Side-chain changes in a minibinder against a DUF6572 protein

The target was a DUF6572 domain-containing protein from Hyphomicrobiales, possibly one domain of a longer chain. Its site comprised an exposed strand and neighbouring helices and loops. All structures and binding outcomes here were computed rather than measured.

Target sequence: MSLSDFTSIDLITRLPGVSSRVGLVIYDNGDIADDAERESALRRKLSAYLLFVVSGQFAKAYPSVADCELSAEVVCATPPTEAMKQMEAVHAPGIPDFVLPVNVTEDAAFRARFGLSDRRPLPR

Starting binder, 63 residues: QKKSFKANAGPLKPPDGEEVDVLVSPENSIRLFGLEVLVPEDALEKRKTYRLRFEDGYADVID

Predicted structure:
Amino acid sequence: MSLSDFTSIDLITRLPGVSSRVGLVIYDNGDIADDAERESALRRKLSAYLLFVVSGQFAKAYPSVADCELSAEVVCATPPTEAMKQMEAVHAPGIPDFVLPVNVTEDAAFRARFGLSDRRPLPR
Amino acid sequence: QKKSFKANAGPLKPPDGEEVDVLVSPENSIRLFGLEVLVPEDALEKRKTYRLRFEDGYADVID
Repeated sequence: MSLSDFTSIDLITRLPGVSSRVGLVIYDNGDIADDAERESALRRKLSAYLLFVVSGQFAKAYPSVADCELSAEVVCATPPTEAMKQMEAVHAPGIPDFVLPVNVTEDAAFRARFGLSDRRPLPR
Repeated sequence: QKKSFKANAGPLKPPDGEEVDVLVSPENSIRLFGLEVLVPEDALEKRKTYRLRFEDGYADVID
């Protein structure tokens, strides 16, 4: 799957260590070589994720976590560009109080942040 | 009935074709890839065990 698949959410997970926070994951597999194209595809996918949330579709599909704090977690298989690293939020035009935070990280850093360096048994 | 849902965790996913058993929590989540992954409301029944096989970023339920 690449950044150009903006018709679906790649993965939705609770973020370890923060029980009220849920991550909407974008996996960037590094298949877009041109930096401008890669950045544009990411912006489009983030916009699709934002629409999924502000339209009410997220809360309907995932009612048990509808009240949780959300972030878009962009996990990159290859180093993100400087422009990607500076994407810190997505804003909904016409909804001034809603901001979807964005965290862009390399795969290894994401795994280290959440203790996912290898396959693990369920937490105790 | 065959069901699938997107679960693209990149290098966290098992190799394609690998199967795992998961228990769906009352909160409609499963433990995958060291994470508590949320399942779409209609995809799986809560409090049931399923066997999943992964391919191309999707999890397929095996009968």

The binder's third strand ran along target Leu11 to Arg14, while a binder loop reached target Asp10 and Tyr27. Each mutant was built on and compared with the baseline, the best design up to that point. All changes were in the binder and came in groups, so individual contributions could only be inferred.

The first mutant combined Glu18Phe, Glu36Ala and Tyr58Met. Glu18 had no stable contact, Glu36 formed a salt bridge with target Arg14, and Tyr58 lay against target Met1. The variant showed greatly reduced predicted binding. No reliable complex emerged, although losing the salt bridge was a plausible contributor.

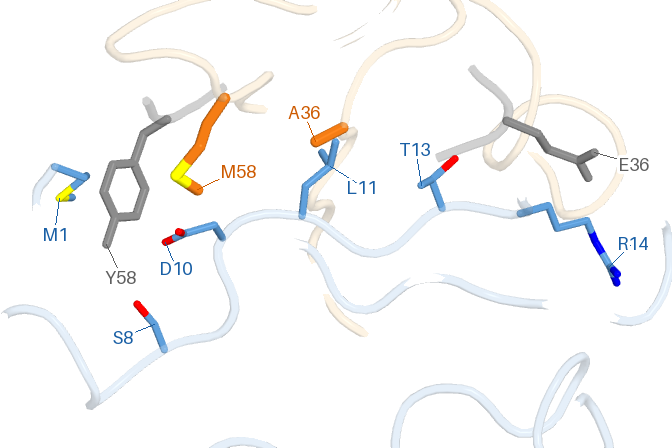
Glu36Ala and Tyr58Met are overlaid on the earlier pose near target Met1, Thr13 and Arg14, with old side chains gray, new ones orange and target residues blue. Here and below, any dashes link polar atoms that lie close in one sampled model; only those that persist from model to model count as bonds in the text.

Glu36Arg and Glu41Lys replaced the partner of target Arg14 and a residue touching target Ala61 and Pro63. Predicted affinity declined from the baseline. Both positions kept their backbone hydrogen bonds, but Arg36 put a positive charge beside target Arg14, probably turning attraction into repulsion.

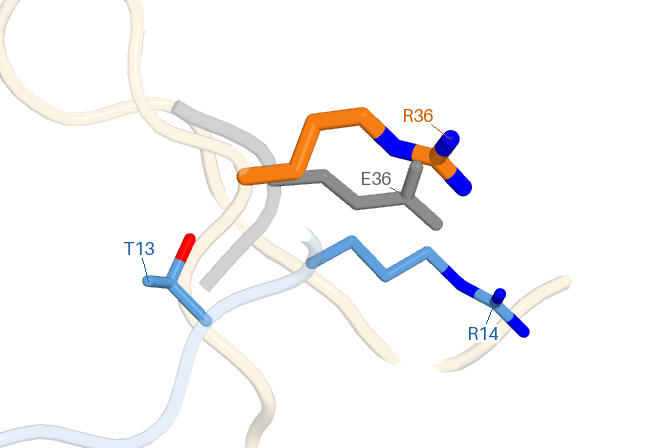
Glu36Arg is shown with target Thr13 and Arg14.

Ala9Asp, Glu18Ala, Phe33Leu and Leu35Phe came next. Ala9 and Phe33 grazed target Leu11, Glu18 was free, and Leu35 rested on target Thr13 and Leu116. The set seemed to diminish predicted affinity sharply. The complex could not be modelled reliably, leaving the cause unresolved.

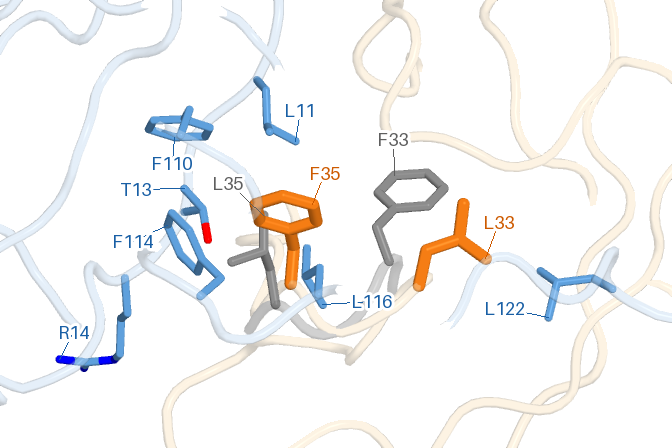
Leu35Phe and Phe33Leu are shown near target Leu11, Thr13, Phe114 and Leu116.

Leu35Met, Glu36Gln and Leu38Lys altered the third strand, where Leu35 met target Thr13 and Leu116, Glu36 paired with target Arg14, and Leu38 lay among target Ile12, Thr13, Tyr62 and Val65. The prediction amounted to a large loss for binding. No dependable placement was found, but a lysine would be expected to suit that mostly hydrophobic patch poorly.

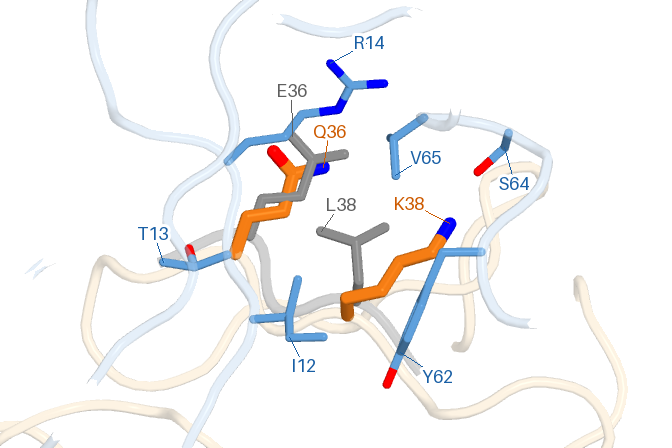
Leu38Lys and Glu36Gln are overlaid on the earlier pose near target Ile12, Arg14, Tyr62 and Val65.

Ala7Asn, Pro14Gln and Glu18Gln changed peripheral positions: Ala7 brushed target Asp10 and Leu11, Pro14 brushed target Arg119, and Glu18 had no partner. The variant showed reduced predicted binding. The new residues gained no contacts, and binder Lys6 lost its salt bridge to target Asp10, perhaps through altered loop shape.

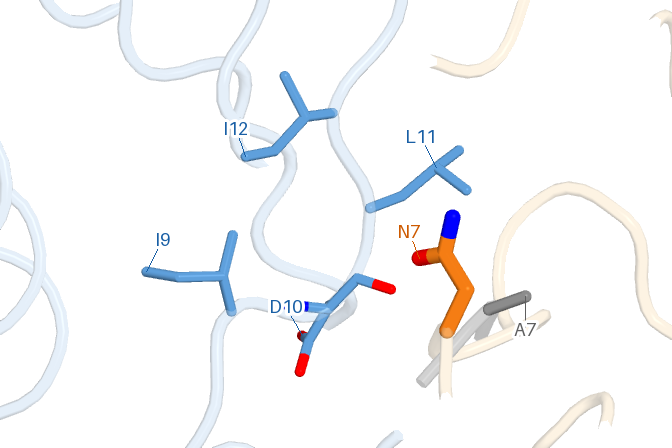
Ala7Asn is shown with target Ile9 to Ile12.

The next mutant carried Gly10Ala, Pro11Ala, Leu38Phe and Glu41Lys. Gly10 grazed target Tyr27, Pro11 met target Tyr27 and Asp107, Leu38 occupied the patch around target Tyr62, and Glu41 touched target Ala61 and Pro63. Predicted affinity improved, and this became the baseline. Ala10 now rested on target Tyr27, Ala11 reached target Val75 and Phe110, and Phe38 added contact with target Arg14. Binder Lys13 also gained a salt bridge to target Asp107. Fuller nonpolar packing probably outweighed the contacts lost by binder Lys6.

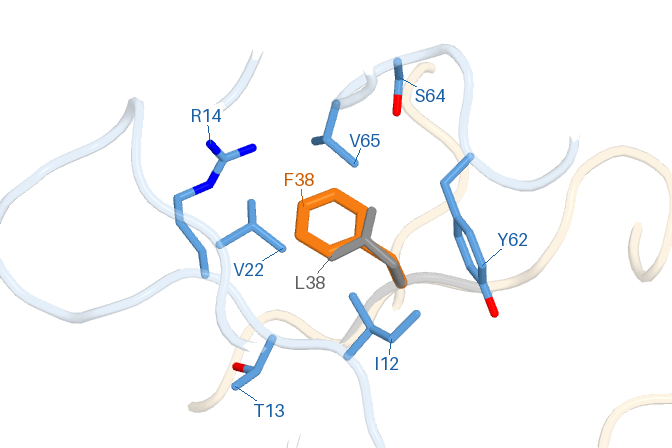
Leu38Phe is shown among target Ile12, Thr13, Arg14, Tyr62 and Val65.

Lys3Arg, Ala7Pro and Pro15Asp affected loop residues, of which only Ala7 touched the target, lightly, at Asp10 and Leu11. The combination seemed to enhance predicted affinity and was carried forward. Asp15 formed a salt bridge with target Arg120, and binder Glu18 formed one with target Arg119. Charge complementarity with this basic tail was a likely reason, and Pro7 may have stiffened its loop.

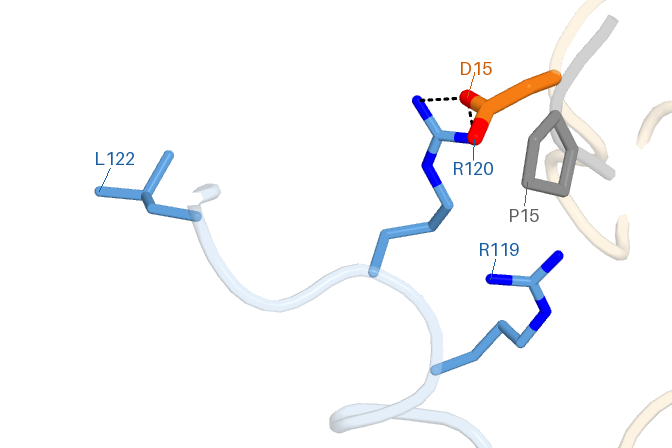
Pro15Asp is shown near target Arg119, Arg120 and Leu122.

Leu12Ile, Glu36Asp and Lys41Val followed. Leu12 lightly touched target residues including Phe110 and Leu116, Glu36 paired with target Arg14, and Lys41 lay against target Pro63. The modelled result was a large loss for binding. Val41 added contact with target Ala61, but Ile12 disengaged and Asp36 made no salt bridge. Aspartate kept the charge but was apparently too short.

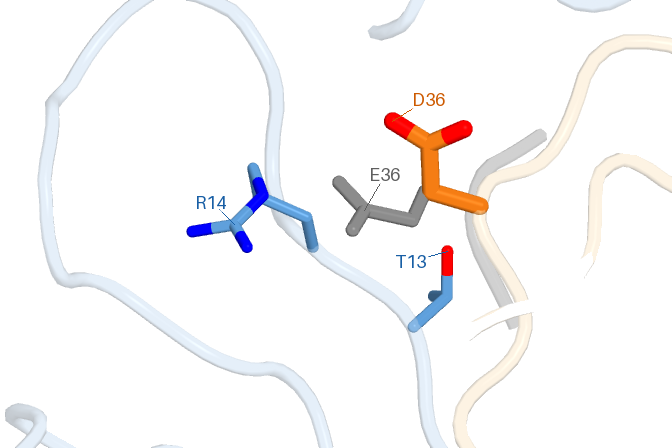
Glu36Asp is shown with target Thr13 and Arg14.

Phe33Val and Val39Ile replaced a ring lying against target Arg119 and a residue skimming target Ala61 and Tyr62. The variant showed much weaker predicted binding. Ile39 added nothing, Val33 no longer reached target Arg119, and the salt bridges of binder Lys13 and Glu18 disappeared. The ring may have helped position that arginine.

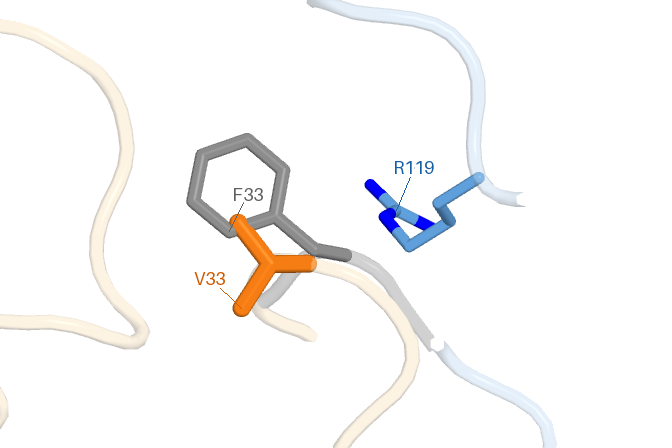
Phe33Val is shown with target Arg119.

Asp15Tyr and Leu35Glu changed the partner of target Arg120 and a leucine against target Thr13 and Phe114. Predicted affinity fell far below the baseline. The binder shifted, Tyr15 met target Leu116 instead, and Glu35 kept only target Phe114. Losing a salt bridge and placing a carboxylate on a largely nonpolar surface could both have contributed.

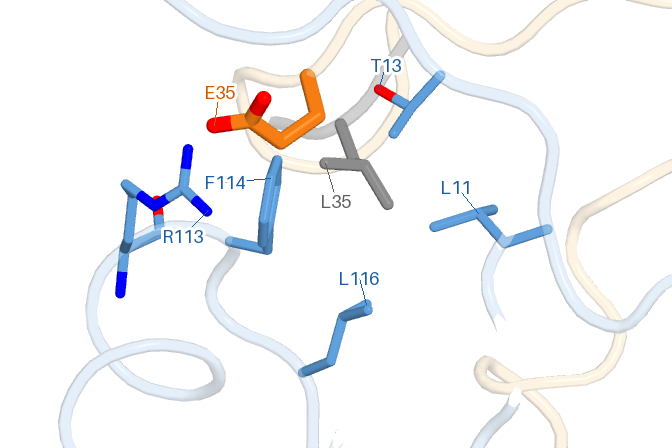
Leu35Glu is shown near target Leu11, Thr13, Phe114 and Leu116.

Ser4Lys and Ala11Leu were then combined. Ser4 had no lasting contact, whereas Ala11 touched target Tyr27 and made a backbone hydrogen bond to target Arg111. The pair seemed to enhance predicted affinity and became the baseline. Lys4 remained free, while binder Leu11 kept those contacts and added target Leu11 and Phe110. The larger side chain probably filled this hydrophobic pocket better.

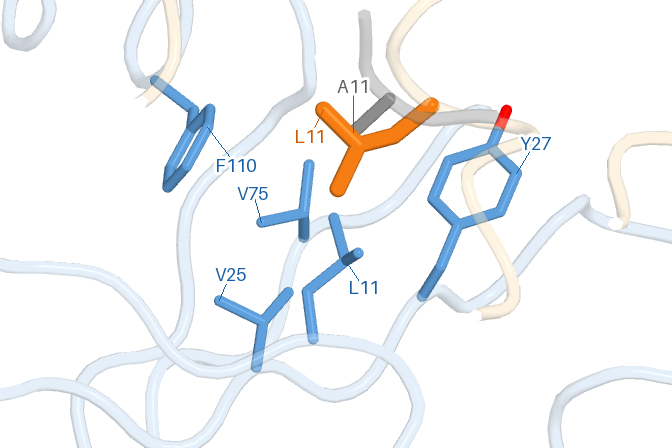
Ala11Leu is shown among target Leu11, Val25, Tyr27, Val75 and Phe110.

Glu36Gln and Val39Leu altered the partner of target Arg14 and the residue skimming target Ala61 and Tyr62. The prediction counted as a loss for binding. Leu39 stayed marginal, and Gln36 kept the backbone hydrogen bond to target Thr13 but lost the salt bridge. Since glutamine matches glutamate in length, the charge itself appeared to matter.

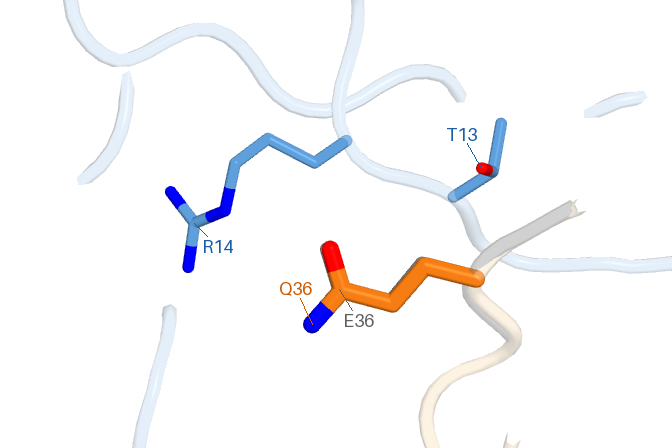
Glu36Gln is shown with target Thr13 and Arg14.

Glu27Pro, Leu35Thr and Tyr58Trp came next. Glu27 made a backbone hydrogen bond with target Ser64, Leu35 contacted target Thr13, Phe114 and Leu116, and Tyr58 grazed target Asp5. The variant showed reduced predicted binding. Pro27 touched target Ser64 without the hydrogen bond, and Thr35 and Trp58 made only faint contacts. Threonine was probably too small and polar to replace leucine.

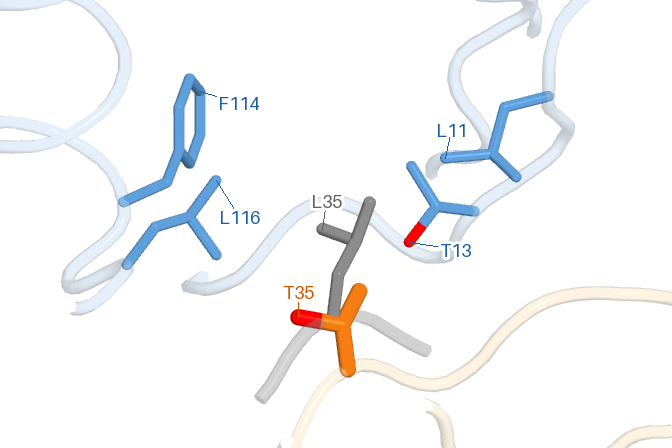
Leu35Thr is shown near target Leu11, Thr13, Phe114 and Leu116.

Asn8Phe, Leu11Phe and Glu27Leu changed residues hydrogen-bonded to target Asp10, seated beside target Tyr27, and bonded to target Ser64, respectively. Predicted affinity declined steeply from the baseline. Leu27 kept its bond, Phe11 exchanged target Tyr27 for Val75, and Phe8 lost both backbone and side-chain bonds to target Asp10. That lost anchor was a likely cause, though Phe11 may also have been too bulky.

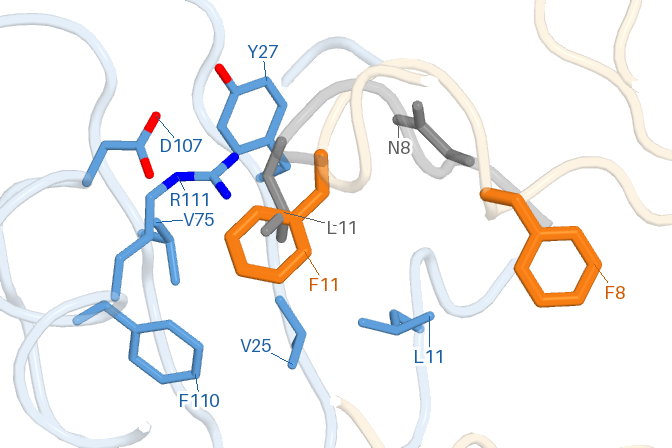
Leu11Phe and Asn8Phe are shown near target Leu11, Tyr27, Val75 and Phe110.

Ala10Pro and Asp15Gln replaced an alanine against target Tyr27 and an aspartate that now only brushed target Arg119. The pair seemed to diminish predicted affinity greatly. Pro10 still met target Tyr27, Gln15 was free, and binder Leu11 lost contact with target Leu11. These small differences did not explain so large a drop.

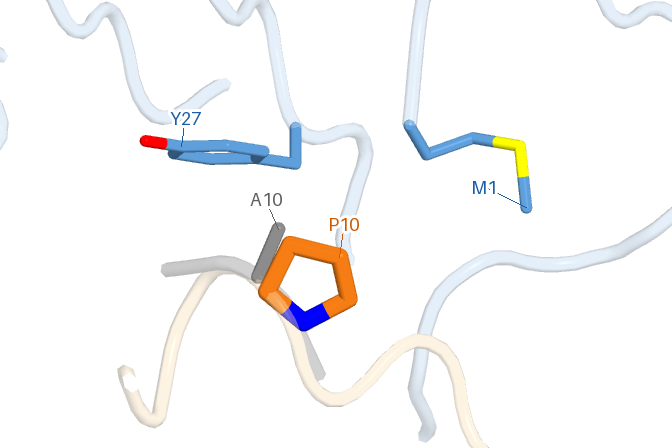
Ala10Pro is shown with target Met1 and Tyr27.

Ala9Tyr, Lys13Tyr and Pro40Tyr followed. Ala9 grazed target Leu11, Lys13 paired with target Asp107 and lay along target Arg111, and Pro40 rested on target Tyr62. The computed outcome was a loss for binding. The tyrosines added packing with target Leu11, Arg120 and Ala61, respectively, but Tyr13 offered target Asp107 only a hydrogen bond, and binder Asn8 lost its side-chain bond to target Asp10. The added bulk apparently did not compensate.

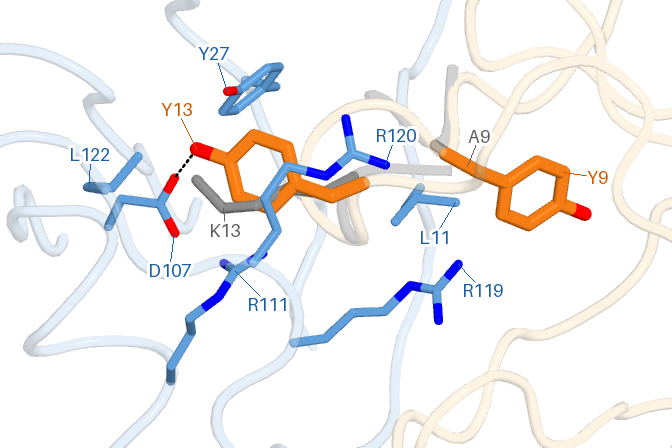
Lys13Tyr and Ala9Tyr are shown near target Leu11, Asp107, Arg111 and Arg120.

Lys13Ile, Asp15Ser, Glu18Leu and Phe38Leu were tested together. Lys13 paired with target Asp107, Asp15 brushed target Arg119, Glu18 paired with that arginine, and Phe38 covered the patch around target Tyr62. The variant showed greatly reduced predicted binding. The salt bridges vanished, and Leu38 gained target Val22 but lost target Thr13 and Arg14. Lost charge pairing and altered packing probably both contributed.

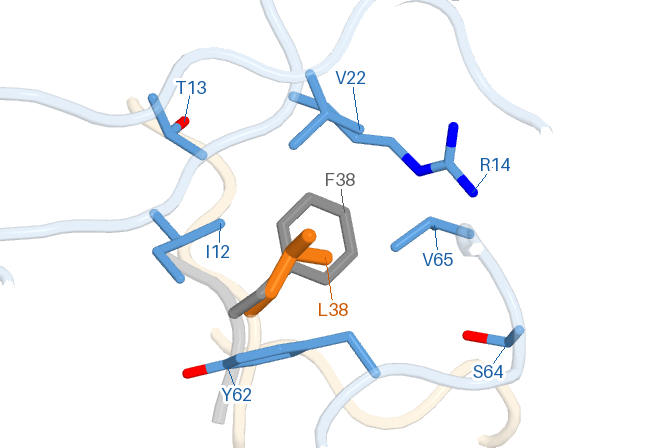
Phe38Leu is shown among target Ile12, Thr13, Arg14, Val22, Tyr62 and Val65.

The best design overall was the mutant that introduced Ser4Lys and Ala11Leu, which also carried Lys3Arg, Ala7Pro, Gly10Ala, Pro15Asp, Leu38Phe and Glu41Lys. Its predicted binding was far better than the starting binder's, with a confidently modelled interface.

Final binder: QKRKFKPNAALLKPDDGEEVDVLVSPENSIRLFGLEVFVPKDALEKRKTYRLRFEDGYADVID

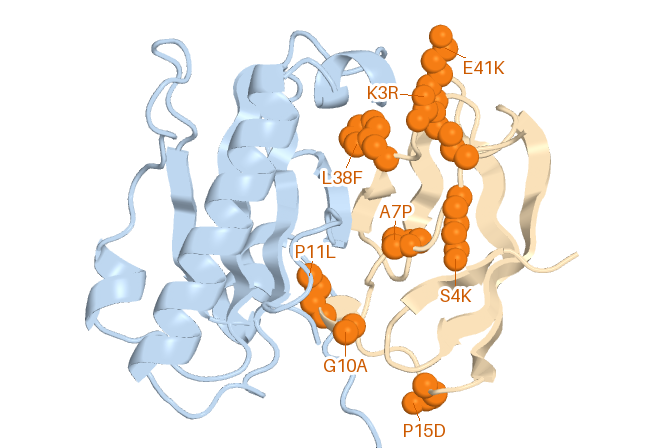
The final complex is shown with the target pale blue, the binder pale orange, and side chains that differ from the start as orange spheres.

The predictions favored a binder held by backbone hydrogen bonds, notably from position 8 to target Asp10, 38 to target Ile12, and 41 to target Ala61. Nonpolar packing was best supplied by alanine at 10 and leucine at 11 beside target Tyr27, leucine at 35 against target Phe114 and Leu116, and phenylalanine at 38 near target Tyr62 and Val65. Preferred polar partners were Asn8 for target Asp10, Lys13 for target Asp107, Glu36 for target Arg14, and Glu18, supported by the Phe33 ring, for target Arg119. Aspartate at 15 was also favored, although its salt bridge did not persist. Though no change was tested alone, the predictions argued against shortening, neutralizing or reversing Glu36, placing polar or charged residues at 35 or 38, shrinking Phe33, and trading polar anchors for aromatic bulk.